# Changing an antibody's grip on BhsA

A leucine at the start of a helix lay between a proline-bearing loop and a pair of glutamates on BhsA, a multiple stress resistance protein from Enterobacteriaceae. An antibody Fv was modelled against this partly greasy, partly acidic site.

Target: MHTWLRFGEIEGISQSFAAVEVQSTPEGQQKVGTISANAGTNLGSLEEQLAQKADEMGAKSFRITSVTGPNTLHGTAVIYK

Starting Fv: VH: QVQLVQSGAEVKKPGSSVKVSCKASGGIISSYIISWVRQAPGQGLEWMGWIWPSVRYTNYAQKFQGRVIITADESSNTAYMELNSLKSEDTAVYYCAKIFRTRVPGRRVDYIGGFDIWGQGTMVTVSS VL: DIVLTQTPLSLPVSLGDQASISCRSSQSLLDSNGITYLHWYLQKPGQSPKLLIYKVSNRFSGVPDRFSGSGSGTDFTLKISRVEAEDLGVYFCSQDVNNQFFTFGAGTKLELK

Structure prediction before any mutation:
């Protein structure tokens, strides 16, 4: 189920299902919730975890709003549609 | 195109503090991860720490923990590095630099690593 | 801290020579995500460093194809197939394997004989 929200799993389909990470509030989209994730020490892994949760929620985009760490990373993001 | 413009050269006495500014133009500072890197005369590069302003997250190199404070002011689009308890060995050019991150088409902002944009540098001289 | 050791520290060349610069890491720079976070910079006299190669072998925008990077794990190499005058300066490697902390090599000065 989780993998069905991933980008481009079927050949011939170029449209992305993956939520886009944004650095500021996106124009023309509405905030629809918040998400959080934990990771070890790697920031890229934290961003991937947040992206995966945004995909699961059907978000068009997500914006990371807080991170704490460095040894046990925790991040939060706002999701938009 | 993003540019990072730093404050001018400073001469300081031992035991004092310095605060160097790094203003972004062509972009929004809070969306970047801004590092500070210094270079003593004739020497190599030394990473000091960084800030990710929009998520209020900072990291410092162990050597500078307790002496360096890195901040950002979103209203002025400027990052700052303050180094306290200055010693003669702190004489260096101080650079701000942006971590390389880019959008993968149809996906998240991807962390590439390294520094793709550097400020012009700020010479800080510590002498009695 | 992860230590990066560059050799040689000074590399005298003639224009048109091939050049090879080594960067060795005290620990593997391969992250659990399968990515190796090793980068190269060139600093010309009086200038800020500029990104040359990222993630071992990827040329940054505008970098000529005479520059190539290679390596894995702990051993990395930057090669210049035909040195030009604009290539002279100090080359640094850097790492950020955990995406949070950075270290640099000491630098290799590429200079005319």
């Amino acid at each position: 189920m989780h993998t069905w929200l991933r980008f481009g799993e079927i050949e011939g389909i170029s449209q992305s299902f993956a939520a886009v990470e944004v650095q500021s509030t996106p124009e023309g989209q509405q905030k629809v919730g918040t998400i959080s994730a934990n990771a070890g020490t790697n920031l890229g892994s934290l961003e991937e975890q947040l992206a995966q949760k945004a995909d699961e929620m059907g978000a068009k985009s997500f914006r990371i709003t807080s991170v704490t760490g460095p040894n046990t990373l925790h991040g939060t993001a706002v999701i938009y549609k | 195109q993003v540019q990072l413009v730093q404050s001018g050269a400073e001469v300081k006495k031992p035991g004092s503090s310095v605060k160097v500014s790094c203003k972004a133009s062509g972009g929004i500072i809070s969306s970047y991860i801004i590092s500070w890197v210094r270079q003593a005369p004739g020497q190599g590069l030394e990473w000091m720490g960084w800030i990710w302003p929009s998520v209020r997250y900072t990291n410092y190199a162990q050597k500078f923990q307790g002496r360096v404070i890195i901040t950002a002011d979103e209203s002025s689009n400027t990052a700052y590095m303050e180094l306290n308890s200055l010693k003669s060995e702190d004489t260096a050019v101080y650079y701000c630099a942006k971590i390389f991150r880019t959008r993968v088409p149809g996906r998240r902002v991807d962390y590439i690593g390294g520094f793709d944009i550097w400020g012009q540098g700020t010479m800080v001289t510590v002498s009695s | 801290d992860i230590v990066l050791t560059q050799t040689p520290l000074s590399l005298p060349v003639s224009l048109g020579d091939q050049a090879s610069i080594s960067c060795r890491s005290s620990q593997s720079l391969l992250d659990s995500n399968g990515i190796t976070y090793l980068h190269w910079y060139l600093q010309k006299p009086g200038q800020s460093p500029k990104l040359l190669i990222y993630k071992v072998s990827n040329r940054f925008s505008g970098v000529p194809d005479r520059f190539s990077g290679s390596g894995s794990g702990t051993d990395f190499t930057l090669k210049i197939s035909r040195v030009e005058a604009e290539d002279l300066g100090v080359y640094f490697c850097s790492q950020d394997v955990n995406n949070q902390f950075f270290t640099f090599g000491a630098g290799t000065k590429l200079e005319l004989k």

Every structure and binding outcome here was predicted, not measured. Numbering runs sequentially along each chain; antibody residues carry VH or VL, and unlabelled residues belong to BhsA.

## VH Trp52Gly

The tryptophan, in CDR-H2, rested against Glu47, Ile64 and Val67. Removing it was predicted to be severely damaging. No reliable binding arrangement emerged, suggesting that the ring anchored the antibody between helix and strand.

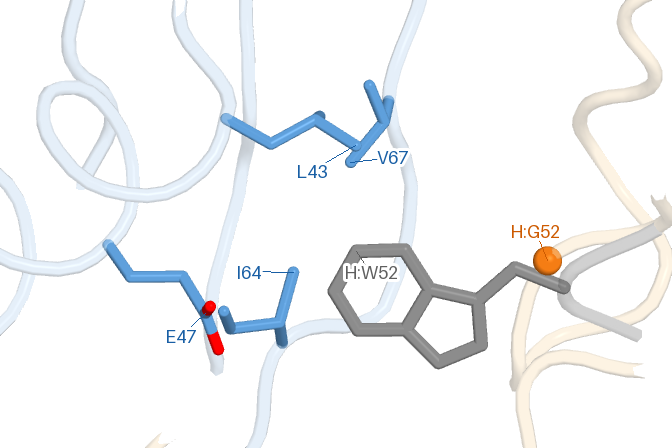
VH Trp52Gly overlaid on the earlier pose, with the old side chain gray, the new residue orange, and target Leu43, Glu47, Ile64 and Val67 blue. Only one of the repeated predictions is pictured each time, with dashes for its possible hydrogen bonds; some don't hold up in repeat predictions, and the text doesn't count them.

## VH Ile33Asn + VH Asp110Asn + VL Phe101Trp

Of the original residues, only the phenylalanine had a steady partner, Pro70. The trio was predicted to be strongly advantageous and became the baseline.

VH Asn110 met Glu21 and hydrogen-bonded through its backbone to Glu47. VH Asn33 grazed Leu43, while VL Trp101 made no lasting contact. Removing a negative charge near two glutamates plausibly helped, though no change was isolated.

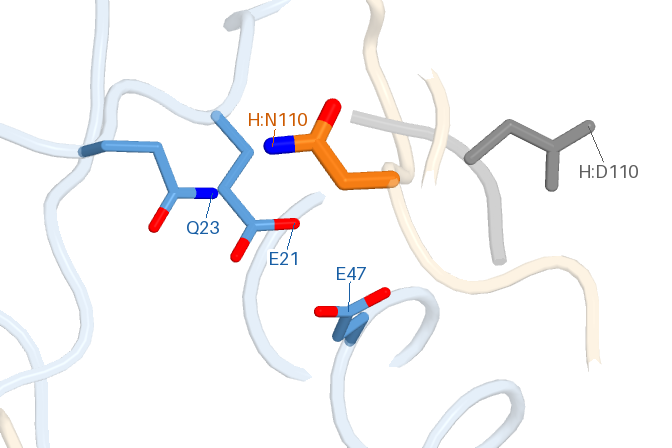
VH Asp110Asn with Glu21, Gln23 and Glu47.

## VH Ser31Thr + VL Tyr37Ser + VL Gln100Glu

The serine brushed Gln23, the tyrosine hydrogen-bonded to Asn42, and the glutamine lay against Thr41 and Pro70. This mutant was predicted to be very damaging. VH Thr31 still brushed Gln23, but VL Ser37 lost Asn42 and VL Glu100 kept only Pro70, making the VL changes the likelier causes.

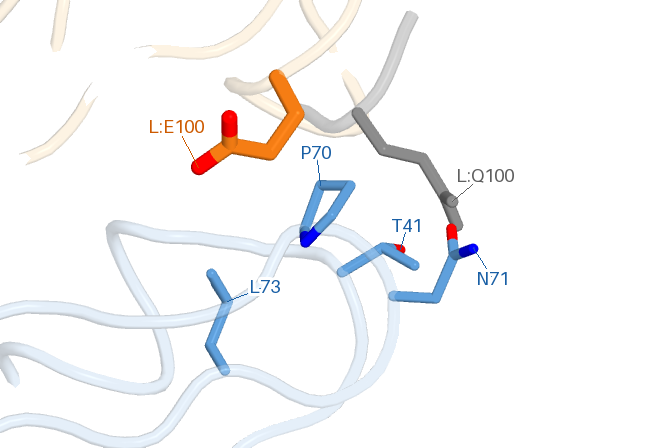
VL Gln100Glu with Thr41, Pro70, Asn71 and Leu73.

## VH Val55Met + VH Tyr57Gln + VH Arg108Asn

The valine and tyrosine together covered Ile64 through Gly69, while the arginine touched Ala51 and formed a salt bridge with Asp55. Modelling rated their replacement heavily damaging.

The antibody shifted: VH Met55 reached the helix, VH Gln57 retained only Val67, and VH Asn108 met Val20. VH Trp52 also left Ile64 and Val67, so poorer strand coverage may explain the result.

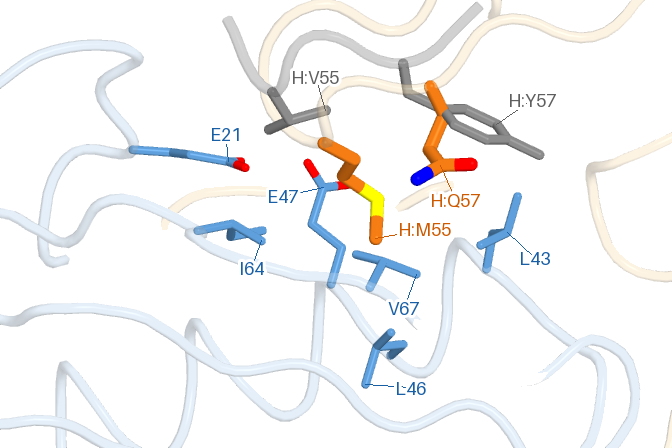
VH Val55Met + VH Tyr57Gln near Leu43, Ile64 and Val67, with the old binder overlaid on the new pose.

## VL Asn99Gln

This CDR-L3 asparagine touched Asn42 and Leu43 and shared a backbone hydrogen bond with Thr41. Lengthening it by one carbon was predicted to be advantageous, and the change was kept. The glutamine settled against Gly44, while VH Trp50 gained Leu43 and VH Tyr57 gained Pro70 and Leu73. The longer amide may have seated these rings better.

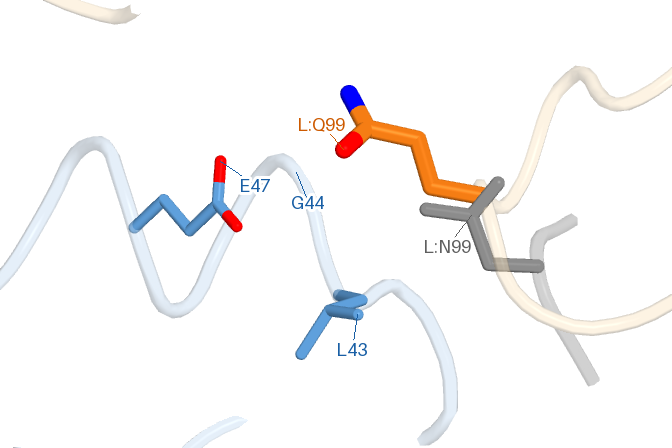
VL Asn99Gln near Leu43, Gly44 and Glu47, with the old binder overlaid on the new pose.

## VH Pro53Ala

This CDR-H2 proline had no regular target partner. Alanine was predicted to be tolerated, leaving the baseline unchanged. It made no steady contact either, and the loop apparently did not need proline's rigidity.

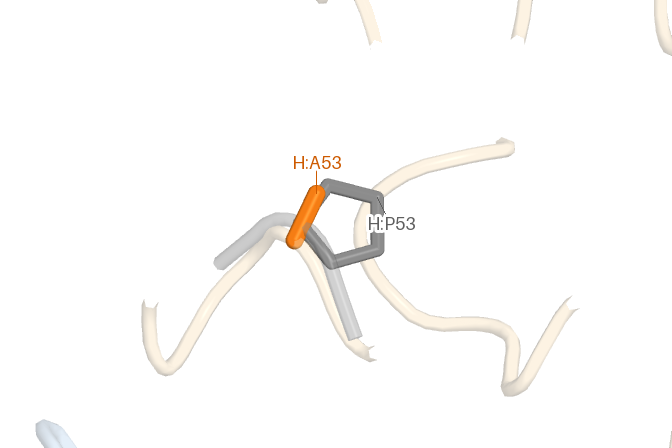
VH Pro53Ala, with no target residue close enough to show.

## VH Thr102Asp + VH Gly106Tyr + VL Trp101Gln

The threonine lacked stable contacts and the glycine skimmed Val20, but the tryptophan by now lay on Thr41 and Pro70. The combination was predicted to be badly damaging. VH Tyr106 grazed Phe17, and neither other replacement engaged BhsA. Losing the tryptophan's packing or adding negative charge against an acidic site could have been responsible.

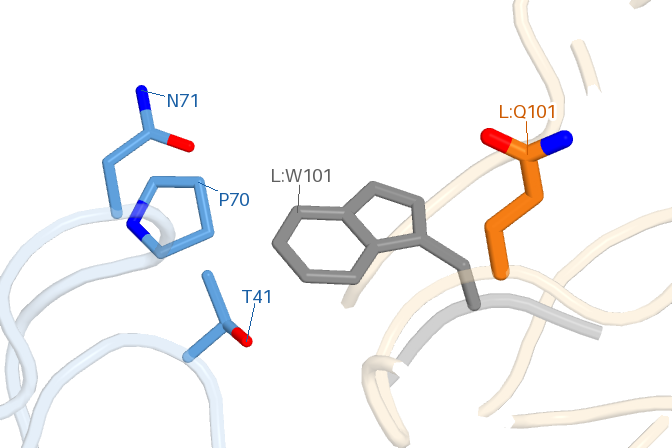
VL Trp101Gln with Thr41, Pro70 and Asn71.

## VH Thr58Ala + VH Phe100Arg + VH Gly106Tyr

Here only the glycine reached BhsA, lightly, at Val20. The changes were tolerated in the prediction but not adopted. The tyrosine likewise skimmed Val20, and the others stayed unengaged. This hinted that VH Gly106Tyr had not been the previous mutant's main problem.

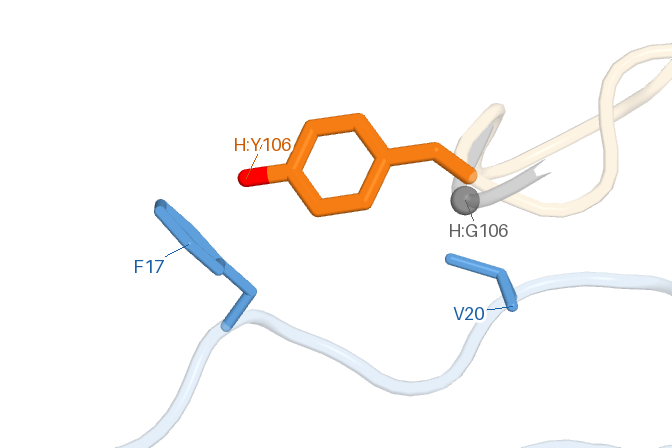
VH Gly106Tyr with Phe17 and Val20.

## VH Gly106Gln + VL Gln99Leu + VL Trp101Phe

The glycine brushed Val20, the glutamine met Gly44, and the tryptophan covered Thr41 and Pro70. The predicted effect was sharply damaging. VL Leu99 touched Leu43 and bonded backbone to backbone with Thr41, while the other two had no steady partners. Either VL change could have unsettled CDR-L3.

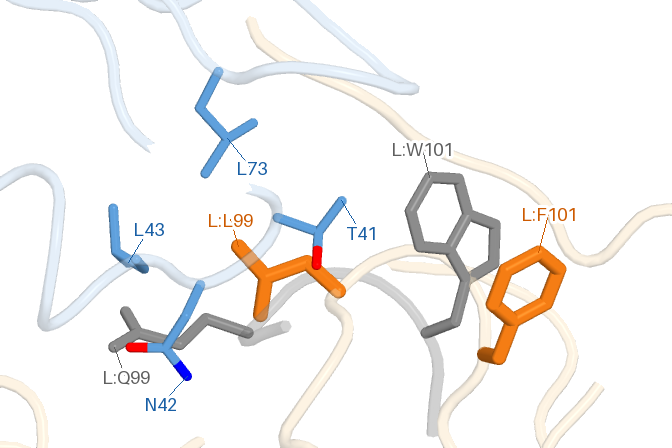
VL Gln99Leu + VL Trp101Phe near Thr41, Asn42, Leu43 and Leu73, with the old binder overlaid on the new pose.

## VH Gly113Ser

This CDR-H3 glycine made no consistent target contact. Serine was predicted to be advantageous and entered the baseline.

It made none either, but VH Arg103 gained a hydrogen bond to the Glu21 backbone and VH Arg108 reached Ala18 and Ala19, although VH Arg101 lost its Glu21 salt bridge. Being less flexible than glycine, serine may have favored a useful loop shape.

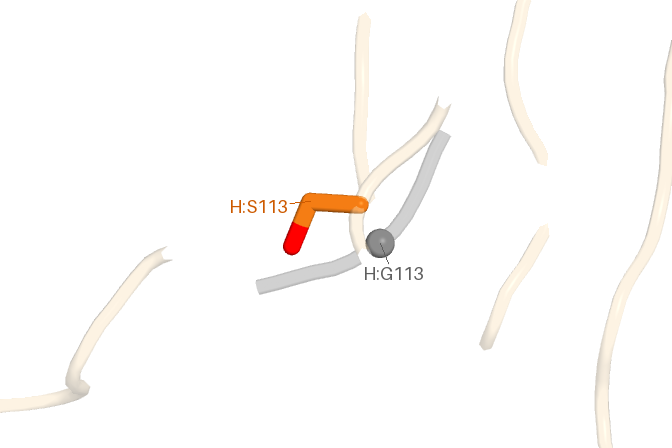
VH Gly113Ser, with no target residue near enough to draw.

## VH Tyr57Gly

The tyrosine spanned Val67, Thr68, Pro70 and Leu73. Deleting its side chain was predicted to be highly damaging. Glycine scarcely reached Val67, and VH Trp52 lost Ile64. The ring had probably been burying much of this largely hydrophobic patch.

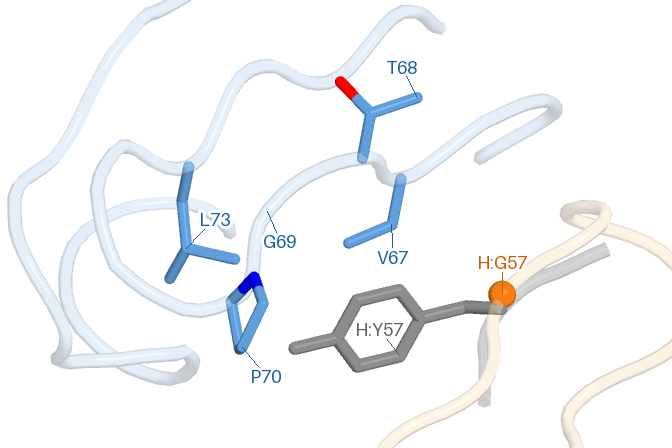
VH Tyr57Gly with Val67, Thr68, Gly69, Pro70 and Leu73.

## VH Arg108Tyr

The arginine touched Ala18, Ala19 and Ala51, paired with Asp55, and shared a backbone hydrogen bond with Glu21. Tyrosine was predicted to be tolerated, and the baseline stood. It lay against Ala18 and Val20 and preserved the backbone bond, suggesting that the salt bridge was replaceable.

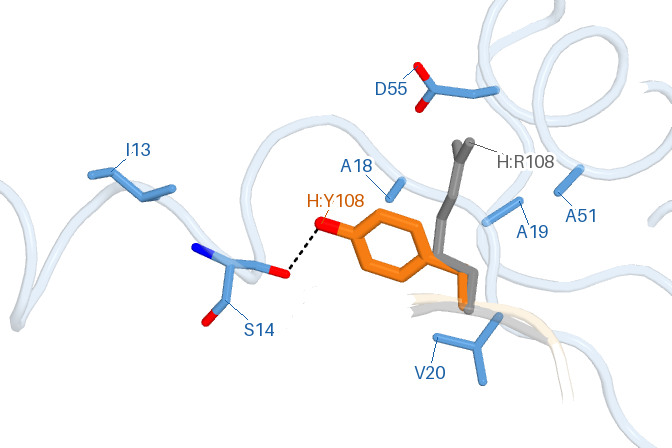
VH Arg108Tyr with Ala18, Ala19, Val20, Ala51 and Asp55.

## VL Asp31Gly

In CDR-L1, this aspartate hydrogen-bonded to Asn42. Modelling indicated that glycine was tolerated, though it was not carried forward. The bond vanished, but the VL Val97 backbone formed another to Asn42, perhaps compensating.

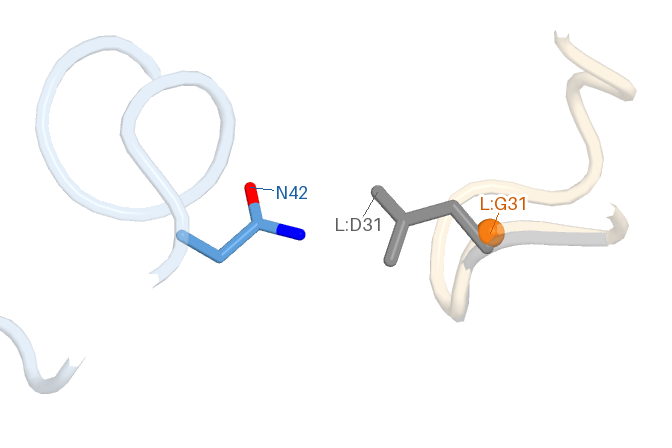
VL Asp31Gly with Asn42.

## VL Gln99Ile

In this baseline, the glutamine only brushed Leu43 and Gly44. Isoleucine was predicted to be severely damaging. It moved onto Pro70 and Leu73 and made a backbone bond with Thr41, while VH Tyr57 lost Pro70, VH Trp50 lost Leu43, and VH Val55 lost its backbone bond to Val67. The greasy side chain may have competed for surface that CDR-H2 used.

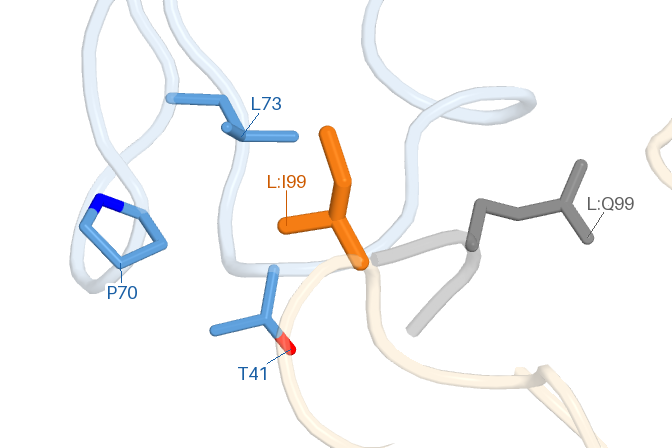
VL Gln99Ile near Thr41, Pro70 and Leu73, with the old binder overlaid on the new pose.

## VH Asn110Asp + VL Gln99Asn + VL Trp101Phe

The asparagine's backbone bonded to Glu21, the glutamine grazed Leu43 and Gly44, and the tryptophan covered Thr41 and Pro70. Restoring the starting residues was predicted to be damaging.

VH Asp110 kept the backbone bond and added a hydrogen bond to Gln23, but placed negative charge beside Glu21. VL Asn99 retained the light contacts, while VL Phe101 only skimmed Pro70. Repulsion and reduced packing may both have contributed.

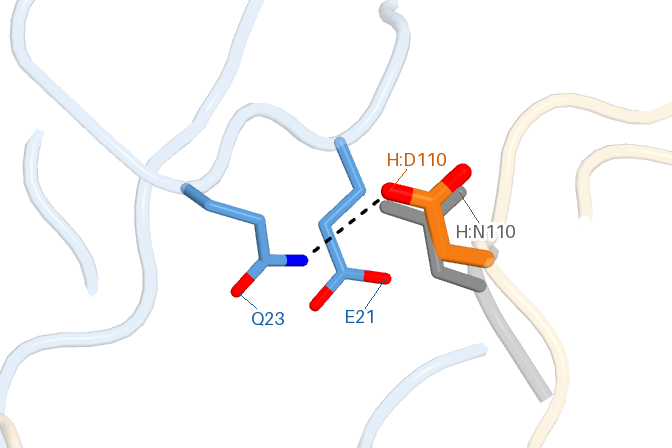
VH Asn110Asp with Glu21 and Gln23.

## VH Arg108Phe

The arginine still contacted Ala18, Ala19, Glu21, Ala51 and Asp55. Phenylalanine was predicted to be tolerated and was not retained. Like tyrosine, it met Ala18 and Val20 and kept the Glu21 backbone bond, again implying that positive charge was optional here.

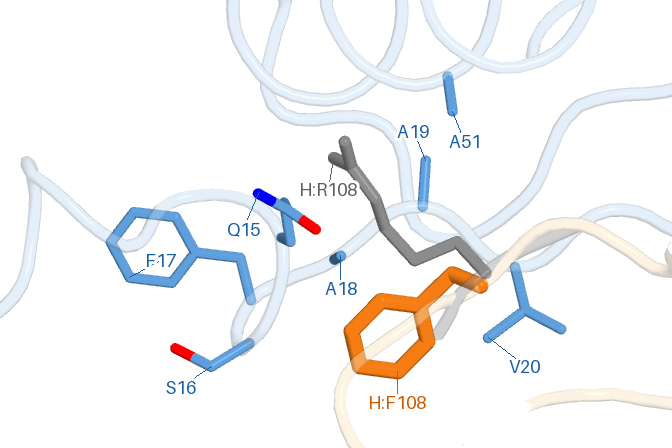
VH Arg108Phe with Ala18, Ala19, Val20 and Ala51.

## The resulting Fv

The best design carried VH Ile33Asn + VH Asp110Asn + VH Gly113Ser + VL Asn99Gln + VL Phe101Trp. Together these were predicted to be strongly advantageous over the start, with a confidently modelled interface.

Final Fv: VH: QVQLVQSGAEVKKPGSSVKVSCKASGGIISSYNISWVRQAPGQGLEWMGWIWPSVRYTNYAQKFQGRVIITADESSNTAYMELNSLKSEDTAVYYCAKIFRTRVPGRRVNYISGFDIWGQGTMVTVSS VL: DIVLTQTPLSLPVSLGDQASISCRSSQSLLDSNGITYLHWYLQKPGQSPKLLIYKVSNRFSGVPDRFSGSGSGTDFTLKISRVEAEDLGVYFCSQDVNQQWFTFGAGTKLELK

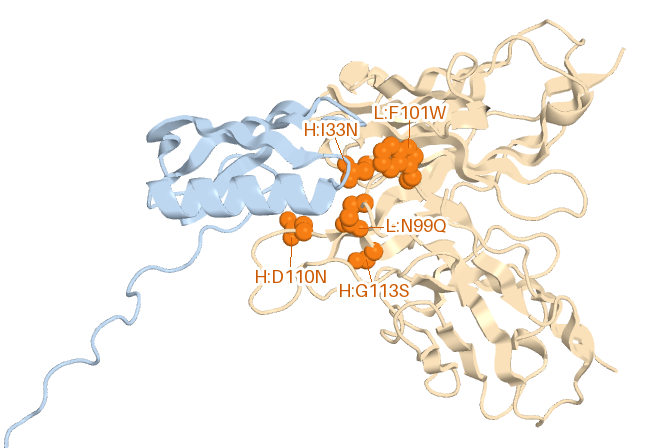
The final complex, with BhsA pale blue, the Fv pale orange and changed side chains as orange spheres.

## What BhsA asked of a binder

The predictions favored large aromatics at VH 52 and VH 57, covering Leu43, Ile64, Val67, Pro70 and Leu73, with VH Val55 lying along the strand. In CDR-L3 they favored glutamine at VL 99 over the shorter asparagine or hydrophobic isoleucine. VL Gln100 and VL Trp101 held Thr41 and Pro70, although their support came only from combined changes.

Facing the acidic patch, the favored design paired VH Arg101 with Glu47 and had a neutral amide at VH 110, also never tested alone. Serine at VH 113 seemed to help indirectly, while VH 53, VH 108 and VL 31 had room for variation. The predictions argued against stripping the CDR-H2 rings, placing a greasy residue at VL 99 and, more tentatively, adding negative charge near Glu21.